Substitutions in a minibinder against a VOC domain-containing protein

The target was a VOC domain-containing protein from Gammaproteobacteria.

Target sequence: MRPGIWVGHVDLKTRDLAASTEFMETIGLRLCFKFEEISIFELRGGTHLILQKGAPGDAEFDFMVEDIDASYTEFKDKGVKVSELSRGKIHDSFEVMEPGGNTIKINSTHVEDHAEV

Starting binder sequence: SLEAAKARVRAQIEALIEQLVREIKGNPKYDAKVMRNELYYLEDKAKTLEQLLALKGMVQRMIAEARAQ

Modelled complex:
Amino acid sequence: MRPGIWVGHVDLKTRDLAASTEFMETIGLRLCFKFEEISIFELRGGTHLILQKGAPGDAEFDFMVEDIDASYTEFKDKGVKVSELSRGKIHDSFEVMEPGGNTIKINSTHVEDHAEV
Amino acid sequence: SLEAAKARVRAQIEALIEQLVREIKGNPKYDAKVMRNELYYLEDKAKTLEQLLALKGMVQRMIAEARAQ
């Protein structure tokens, strides 16, 4: 049985709110609203990302995607700065360097049936 | 007192949130329901008078920004 608890909100600070807002839309988050000082997005399952000006860094969270190979190709094609795609025992992963100064890890789900290329 | 000051600022923030929601209601650029809920969340999260005053100022500036649209 899945737990009855989930993450409600994730906060992220950025050096460039307008650029980071555009980035989040580019990678697929749903923009709920944007203002000069705050943008809020919806993630799968109703979790909200709150984006505000402040000191960026290595994100304390990751984003998970169902098809990491498709996402990797799509993000590269859209001009997102990405690391190399890493193949792991539990997760495949890559990092994105978003324009507001944050680095965010993108993880696959588990790789139980995933074939290496 | 400090707690009375916080309570007064919270009431001011709530009035400003409701004003902002009215200003943008019907505008497809904004998800008004989410905006209302998330601003109330930020108010609930705030612990100090300084944080509440900063949030109040932000909501006031958001109203001004919405009117300039």

All structures and effects on binding described here were computed, and none was measured in an experiment.

1. The first step made Glu38→Ser + Lys45→His in helix 2 of the starting binder. Glu38 had hydrogen-bonded to target His9 and His48 and touched Ile40, while Lys45 formed a salt bridge with target Asp11. Carrying both substitutions, the binder was predicted to attach less firmly. Ser38 kept only the Ile40 contact, and His45 had no steady partner. Binder Tyr41 gained a hydrogen bond to target Asp11, apparently too little to replace the lost polar contacts. The starting design remained the incumbent, the best so far.

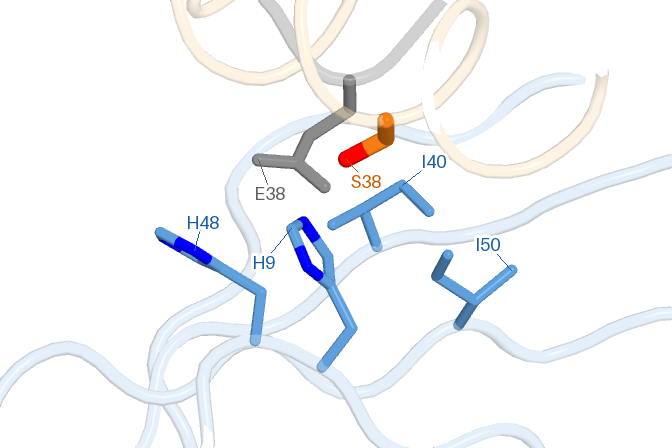
Glu38→Ser, with the old side chain in gray, the new one in orange, and target His9, Ile40, His48 and Ile50 in blue. Each close-up shows one of several predicted models, with close polar atoms joined by dashes; some don't hold up in repeat predictions, and the text doesn't count them.

2. The binder was changed by Glu38→Lys + Ala66→Glu, replacing the histidine-bonded glutamate and a helix 3 alanine that grazed target Phe35. What followed for predicted binding was severe impairment. The complex could not be modelled reliably, so no contacts explained the result, although lysine could not have accepted hydrogen bonds as glutamate can.

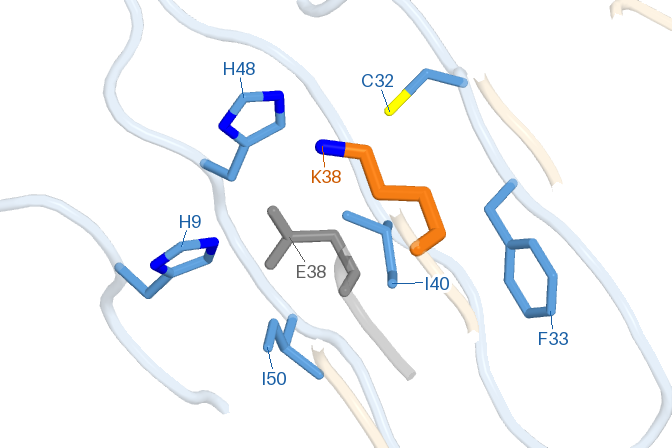
Glu38→Lys, with target His9, Cys32, Phe33, Ile40, His48 and Ile50.

3. Next came Val34→Ala + Ala66→Val. In helix 2, Val34 had rested against target Cys32 and His48, while Ala66 only just reached target Phe35. With these substitutions, the modelled association seemed to improve, and this design became the incumbent. Ala34 kept the Cys32 contact, Val66 settled against Phe35, and binder Met62 gained contact with target Phe33. Fuller nonpolar cover of the Phe35 ring was a plausible reason, though neither substitution was tested alone.

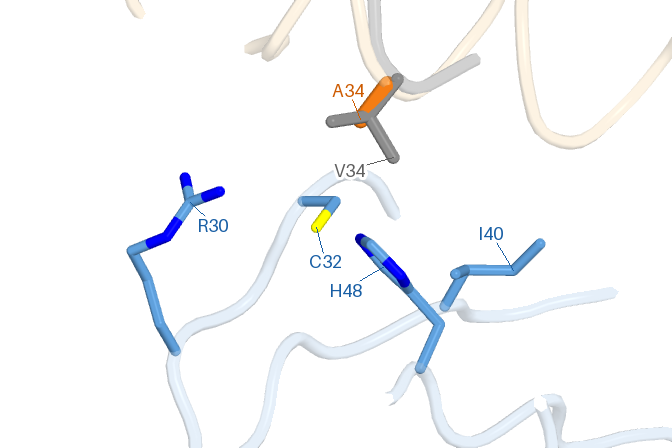
Val34→Ala, with target Arg30, Cys32, Ile40 and His48.

4. Glu38→Tyr + Met58→His replaced the glutamate bonded to target His9 and a helix 3 methionine lying against target Glu37 and Ile38. When the pair was introduced, binding was predicted to weaken greatly. Tyr38 touched target Phe33, Ile38, Ile40 and Ile50 but lacked the histidine bond, and His58 hydrogen-bonded to Glu37 while leaving Ile38. Binder Lys45 lost its salt bridge and Tyr41 its contact with target Ile50, suggesting that the new side chains unsettled their neighbours.

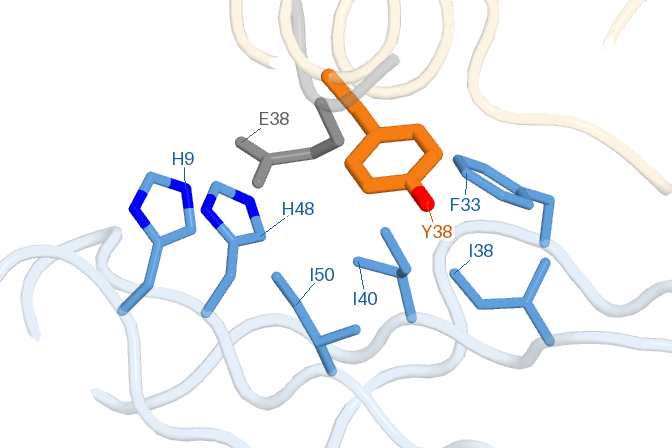
Glu38→Tyr, with target His9, Phe33, Ile38, Ile40, His48 and Ile50.

5. Ile24→Val + Ala34→Val shortened a helix 1 residue with no lasting target contact and restored valine where alanine touched target Cys32. Per the model, binding moved neither appreciably up nor down from the incumbent. Val24 stayed off the interface, Val34 touched Cys32, and binder Met62 lost target Phe33. Position 34 appeared to accept either residue, hinting that Val66 had mattered more in step 3. The incumbent was kept.

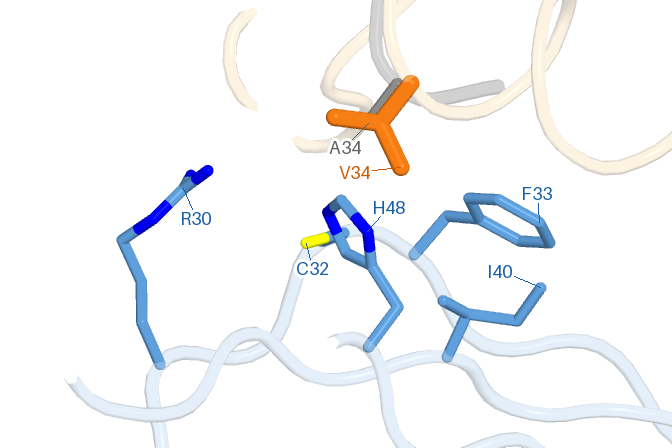
Ala34→Val, with target Arg30, Cys32, Phe33, Ile40 and His48.

6. Ile24→Val + Lys47→Ala altered helix 1 and a loop, at positions without steady target partners. Carrying them, the binder was expected to attach with about equal firmness. Neither new residue engaged the target, which probably explained the indifference, and neither was retained.

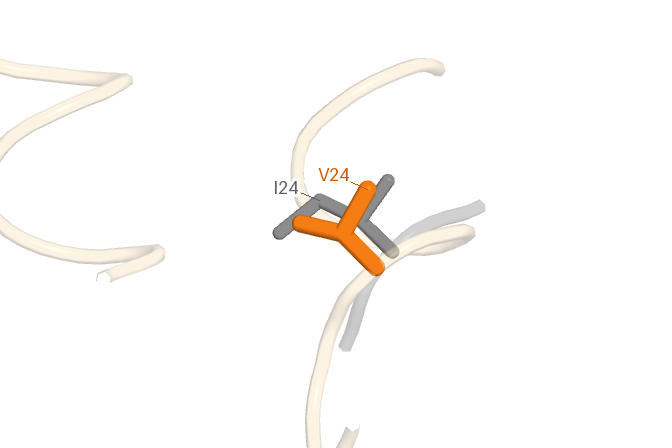
Ile24→Val, with no target residue near enough to be drawn.

7. Tyr41→Asn + Leu42→Val changed adjacent helix 2 residues. Tyr41 had leaned on target His9 and Ile50, and Leu42 had brushed target Ile38 and Ile50. The computed consequence for binding was a large impairment. Asn41 touched only His9, Val42 met Ile50, and binder Met62 lost target Phe33. Two smaller side chains probably could not replace the broad surface of an aromatic ring beside a leucine.

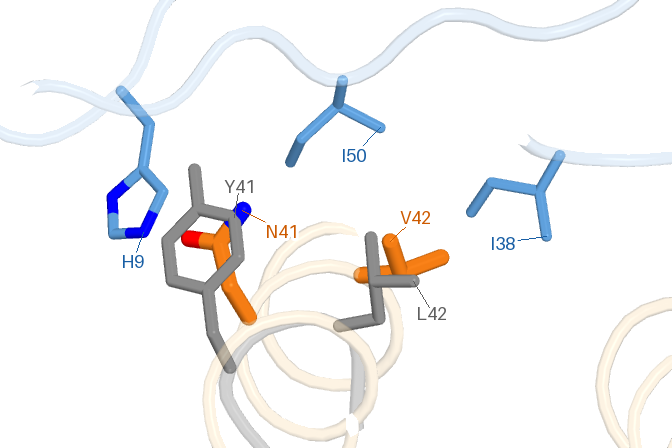
Tyr41→Asn + Leu42→Val, with target His9, Ile38 and Ile50.

8. Gln51→Glu + Gln60→Glu replaced two helix 3 glutamines that had no regular contact with the target. With this pair, the predicted association seemed to hold. The glutamates also found no partners, so the added charge presumably lay too far away to matter. The incumbent stayed.

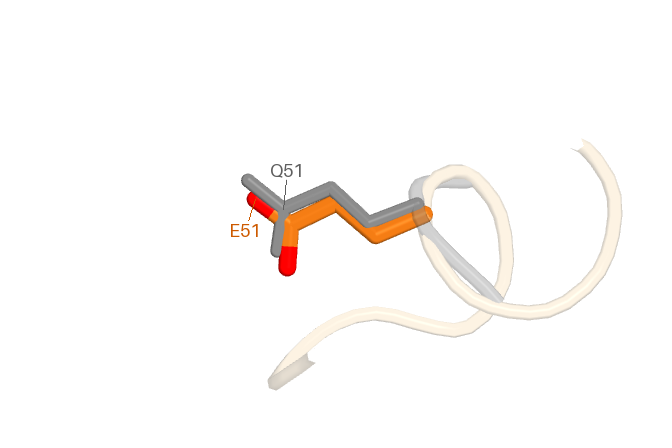
Gln51→Glu, with no target residue within drawing range.

9. Tyr30→Ile + Asp31→Val altered the loop before helix 2. Tyr30 had touched target Phe35, while Asp31 made a salt bridge with target Arg30 and a backbone-to-backbone hydrogen bond with Cys32. When both were introduced, modelled binding stayed about the same. Ile30 had no steady partner, Val31 merely skimmed target Cys32 and Phe33, and binder Ala34 lost its Cys32 contact. The contacts did not explain why these losses cost so little. The pair was not carried forward.

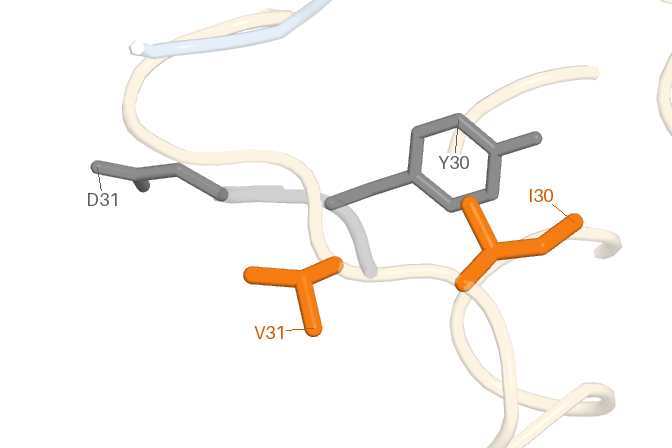
Tyr30→Ile + Asp31→Val, with the old binder laid onto the new pose and no target residue close enough to draw.

10. Leu42→Val + Arg61→Lys replaced the leucine at the edge of target Ile38 and Ile50 and a helix 3 arginine that lay along target Glu37 in a salt bridge. Per the model, binding moved sharply downward from the incumbent. Val42 remained marginal, and Lys61 kept the bridge without the packing. Binder Tyr41 gained a hydrogen bond to target Asp11, while binder Asp31 lost its contacts, a loss tolerated in step 9. Arginine's broader tip may have mattered, but so may Leu42→Val, which also featured in step 7.

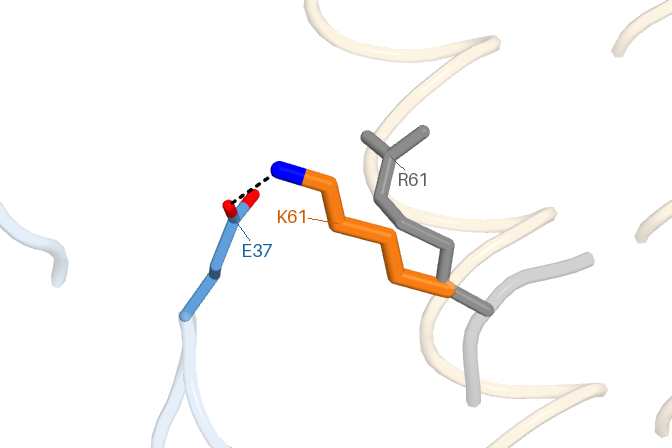
Arg61→Lys, with target Glu37.

11. Tyr30→Val + Gln60→Glu replaced the loop tyrosine touching target Phe35 and a glutamine outside the interface. Carrying these, the binder was predicted to attach far more firmly, and it became the incumbent. Val30 only grazed target Cys32 and Phe33, and Glu60 had no partner, but the binder shifted. Its helix 1 residue Glu14 gained packing and a salt bridge with target Lys89, and its Asn37 met target Ile90. The gain probably came from this new seating against a target loop. Gln60→Glu had changed little in step 8, pointing tentatively to Val30, although the similar Ile30 had brought no gain when Asp31 was also replaced.

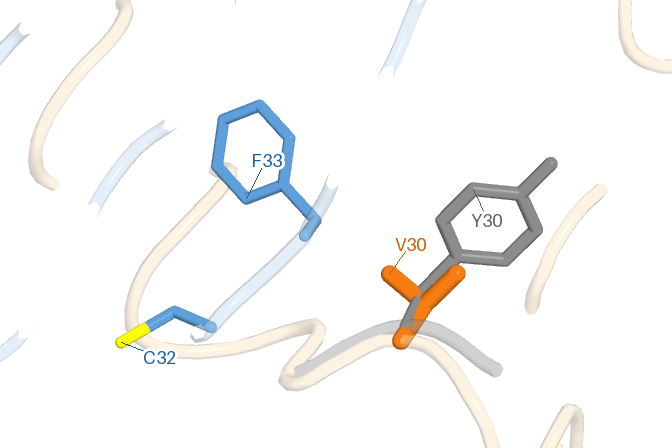
Tyr30→Val, with the old binder laid onto the new pose beside target Cys32 and Phe33.

12. Asn37→Gln + Asp44→Met changed helix 2. Asn37 had touched target Ile90 and His110, while Asp44 sat against target Gly88 and Lys89 and hydrogen-bonded to the backbone of Lys89, Ile90 and His91. With this pair, the computed association seemed to deteriorate greatly. Neither replacement held the target, and binder Glu14 lost its bridge. A short carboxylate suits a loop's backbone amides, and methionine probably could not stand in for it, though Gln37 may have shared the cost.

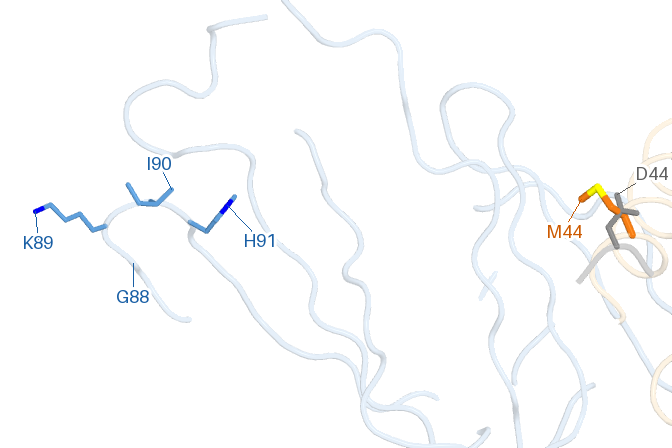
Asp44→Met, with target Gly88, Lys89, Ile90 and His91.

13. Asn37→Val + Glu43→Gln replaced the asparagine beside target Ile90 and His110 and a helix 2 glutamate with no steady partner. When they were introduced, binding was predicted to weaken substantially. Neither new residue made lasting contact. Since glutamine and valine both lost the contacts at position 37, asparagine's particular length and polarity may have suited the site.

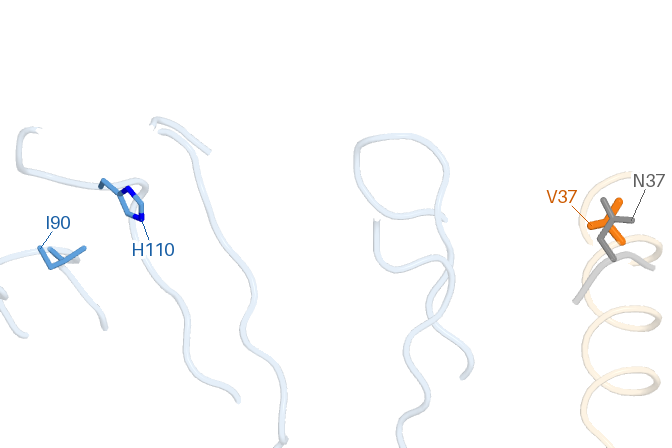
Asn37→Val, with target Ile90 and His110.

14. Leu42→Lys + Glu43→Asp replaced a leucine that now rested on target Ile50 and its unengaged neighbour. Per the model, binding fell far below that of the incumbent. Lys42 touched target Ile38 and hydrogen-bonded to Gln52, and the pose shifted. Binder Glu38 gained packing against target His9, but binder Glu14 and Asn37 lost target Lys89 and Ile90, respectively. A charge at this nonpolar contact may have favored a poorer seating.

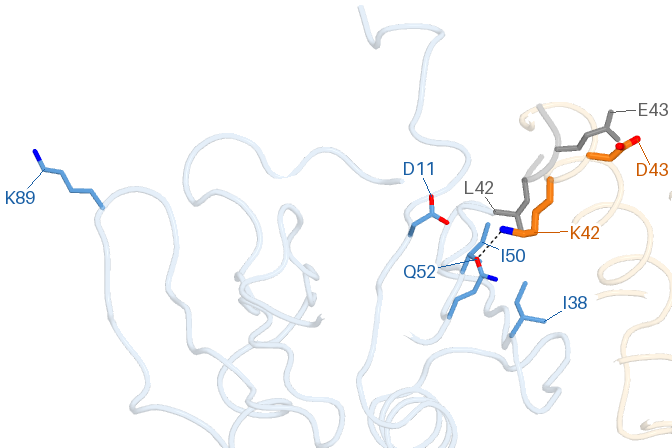
Leu42→Lys + Glu43→Asp, with target Asp11, Ile38, Ile50, Gln52 and Lys89.

15. Lys45→Glu + Glu65→Lys reversed two charges. In the incumbent, Lys45 bridged to target Glu60. Glu65, in helix 3, touched target Phe35 and Glu36 and hydrogen-bonded to the latter's backbone despite their like charges. Carrying the reversals, the binder was expected to attach much less firmly. Lys65 gained a salt bridge with Glu36 but lost the backbone bond, and Glu45 had no partner. The pose shifted, bringing binder Met58 and Arg61 onto target Phe35, while binder Met35 left that ring and Glu14 lost its bridge. Repulsion between binder Glu45 and target Glu60 plausibly contributed.

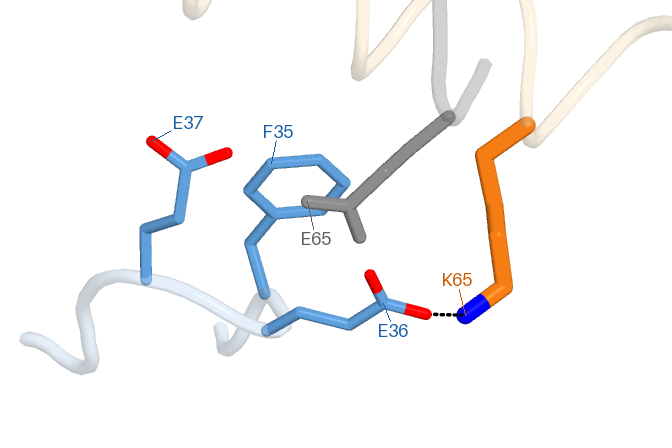
Glu65→Lys, with target Phe35, Glu36 and Glu37.

16. The binder was changed by Glu18→Asp + Glu38→Asp, shortening an unengaged helix 1 residue and the glutamate bonded to target His9 and His48. What followed in the prediction was a large impairment of binding. Asp18 stayed free and Asp38 kept the same partners, yet binder Glu14 lost target Lys89 and binder Asn37 lost target Ile90. Reaching the histidines with a shorter side chain may have drawn the binder away from that loop.

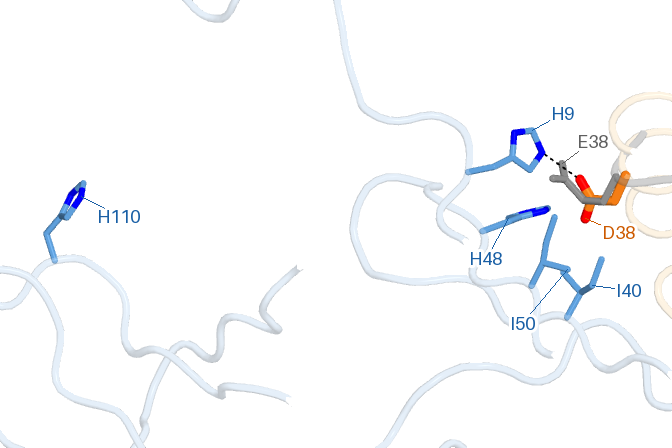
Glu38→Asp, with target His9, Ile40, His48, Ile50 and His110.

17. Lys45→Asp + Met62→Tyr replaced the lysine paired with target Glu60 and a helix 3 methionine nestled against target Phe35 and Ile38. With these substitutions, the predicted association seemed to deteriorate severely. No dependable arrangement of the complex emerged, so charge repulsion at position 45 and crowding at position 62 remained conjectures.

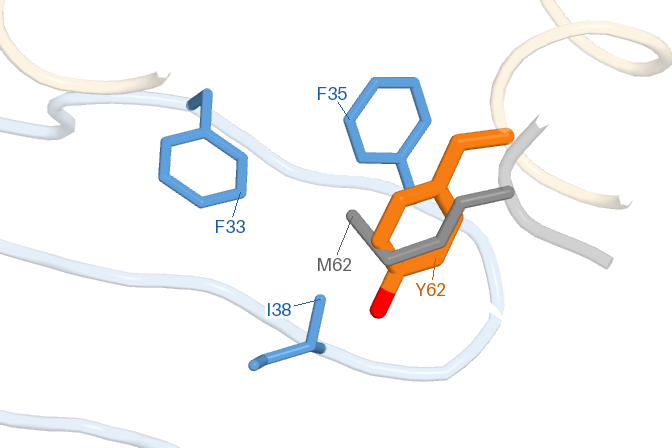
Met62→Tyr, with target Phe33, Phe35 and Ile38.

The best design overall came from step 11. It carried Tyr30→Val + Val34→Ala + Gln60→Glu + Ala66→Val and was predicted to bind far better than the start, with a confidently modelled interface.

Final binder sequence: SLEAAKARVRAQIEALIEQLVREIKGNPKVDAKAMRNELYYLEDKAKTLEQLLALKGMVERMIAEVRAQ

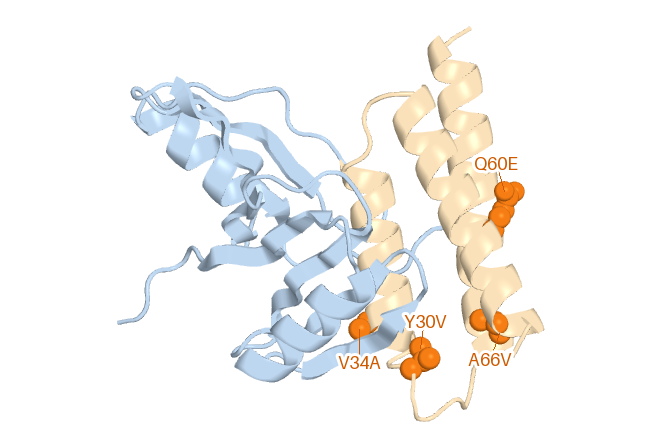
The whole final complex, with the target in pale blue, the binder in pale orange and the side chains that differ from the start as orange spheres.

The predictions favored nonpolar cover for target Phe35 and nearby Phe33 and Ile38, supplied by binder Leu20, Met35, Met58, Met62 and Val66. In binder helix 2, they favored a full-length glutamate at 38 for target His9 and His48, tyrosine at 41 and leucine at 42 against target Ile50, and lysine at 45 facing a target acid. The best design also held the target loop from Gly88 to His91 through binder Glu14, Asn37, Tyr40 and Asp44, with a small valine at binder position 30 perhaps permitting that seating. Binder Arg61 and Glu65 engaged target Glu37 and Glu36, respectively.

Because substitutions came in pairs, these preferences remained inferences. The predictions argued against replacing binder Glu38 even with aspartate, shrinking 41 or 42, putting a charge at 42 or an acid at 45, and giving up the short polar side chains at 37 and 44. They favored keeping the whole interface seated over gaining a local hydrogen bond or salt bridge at its expense.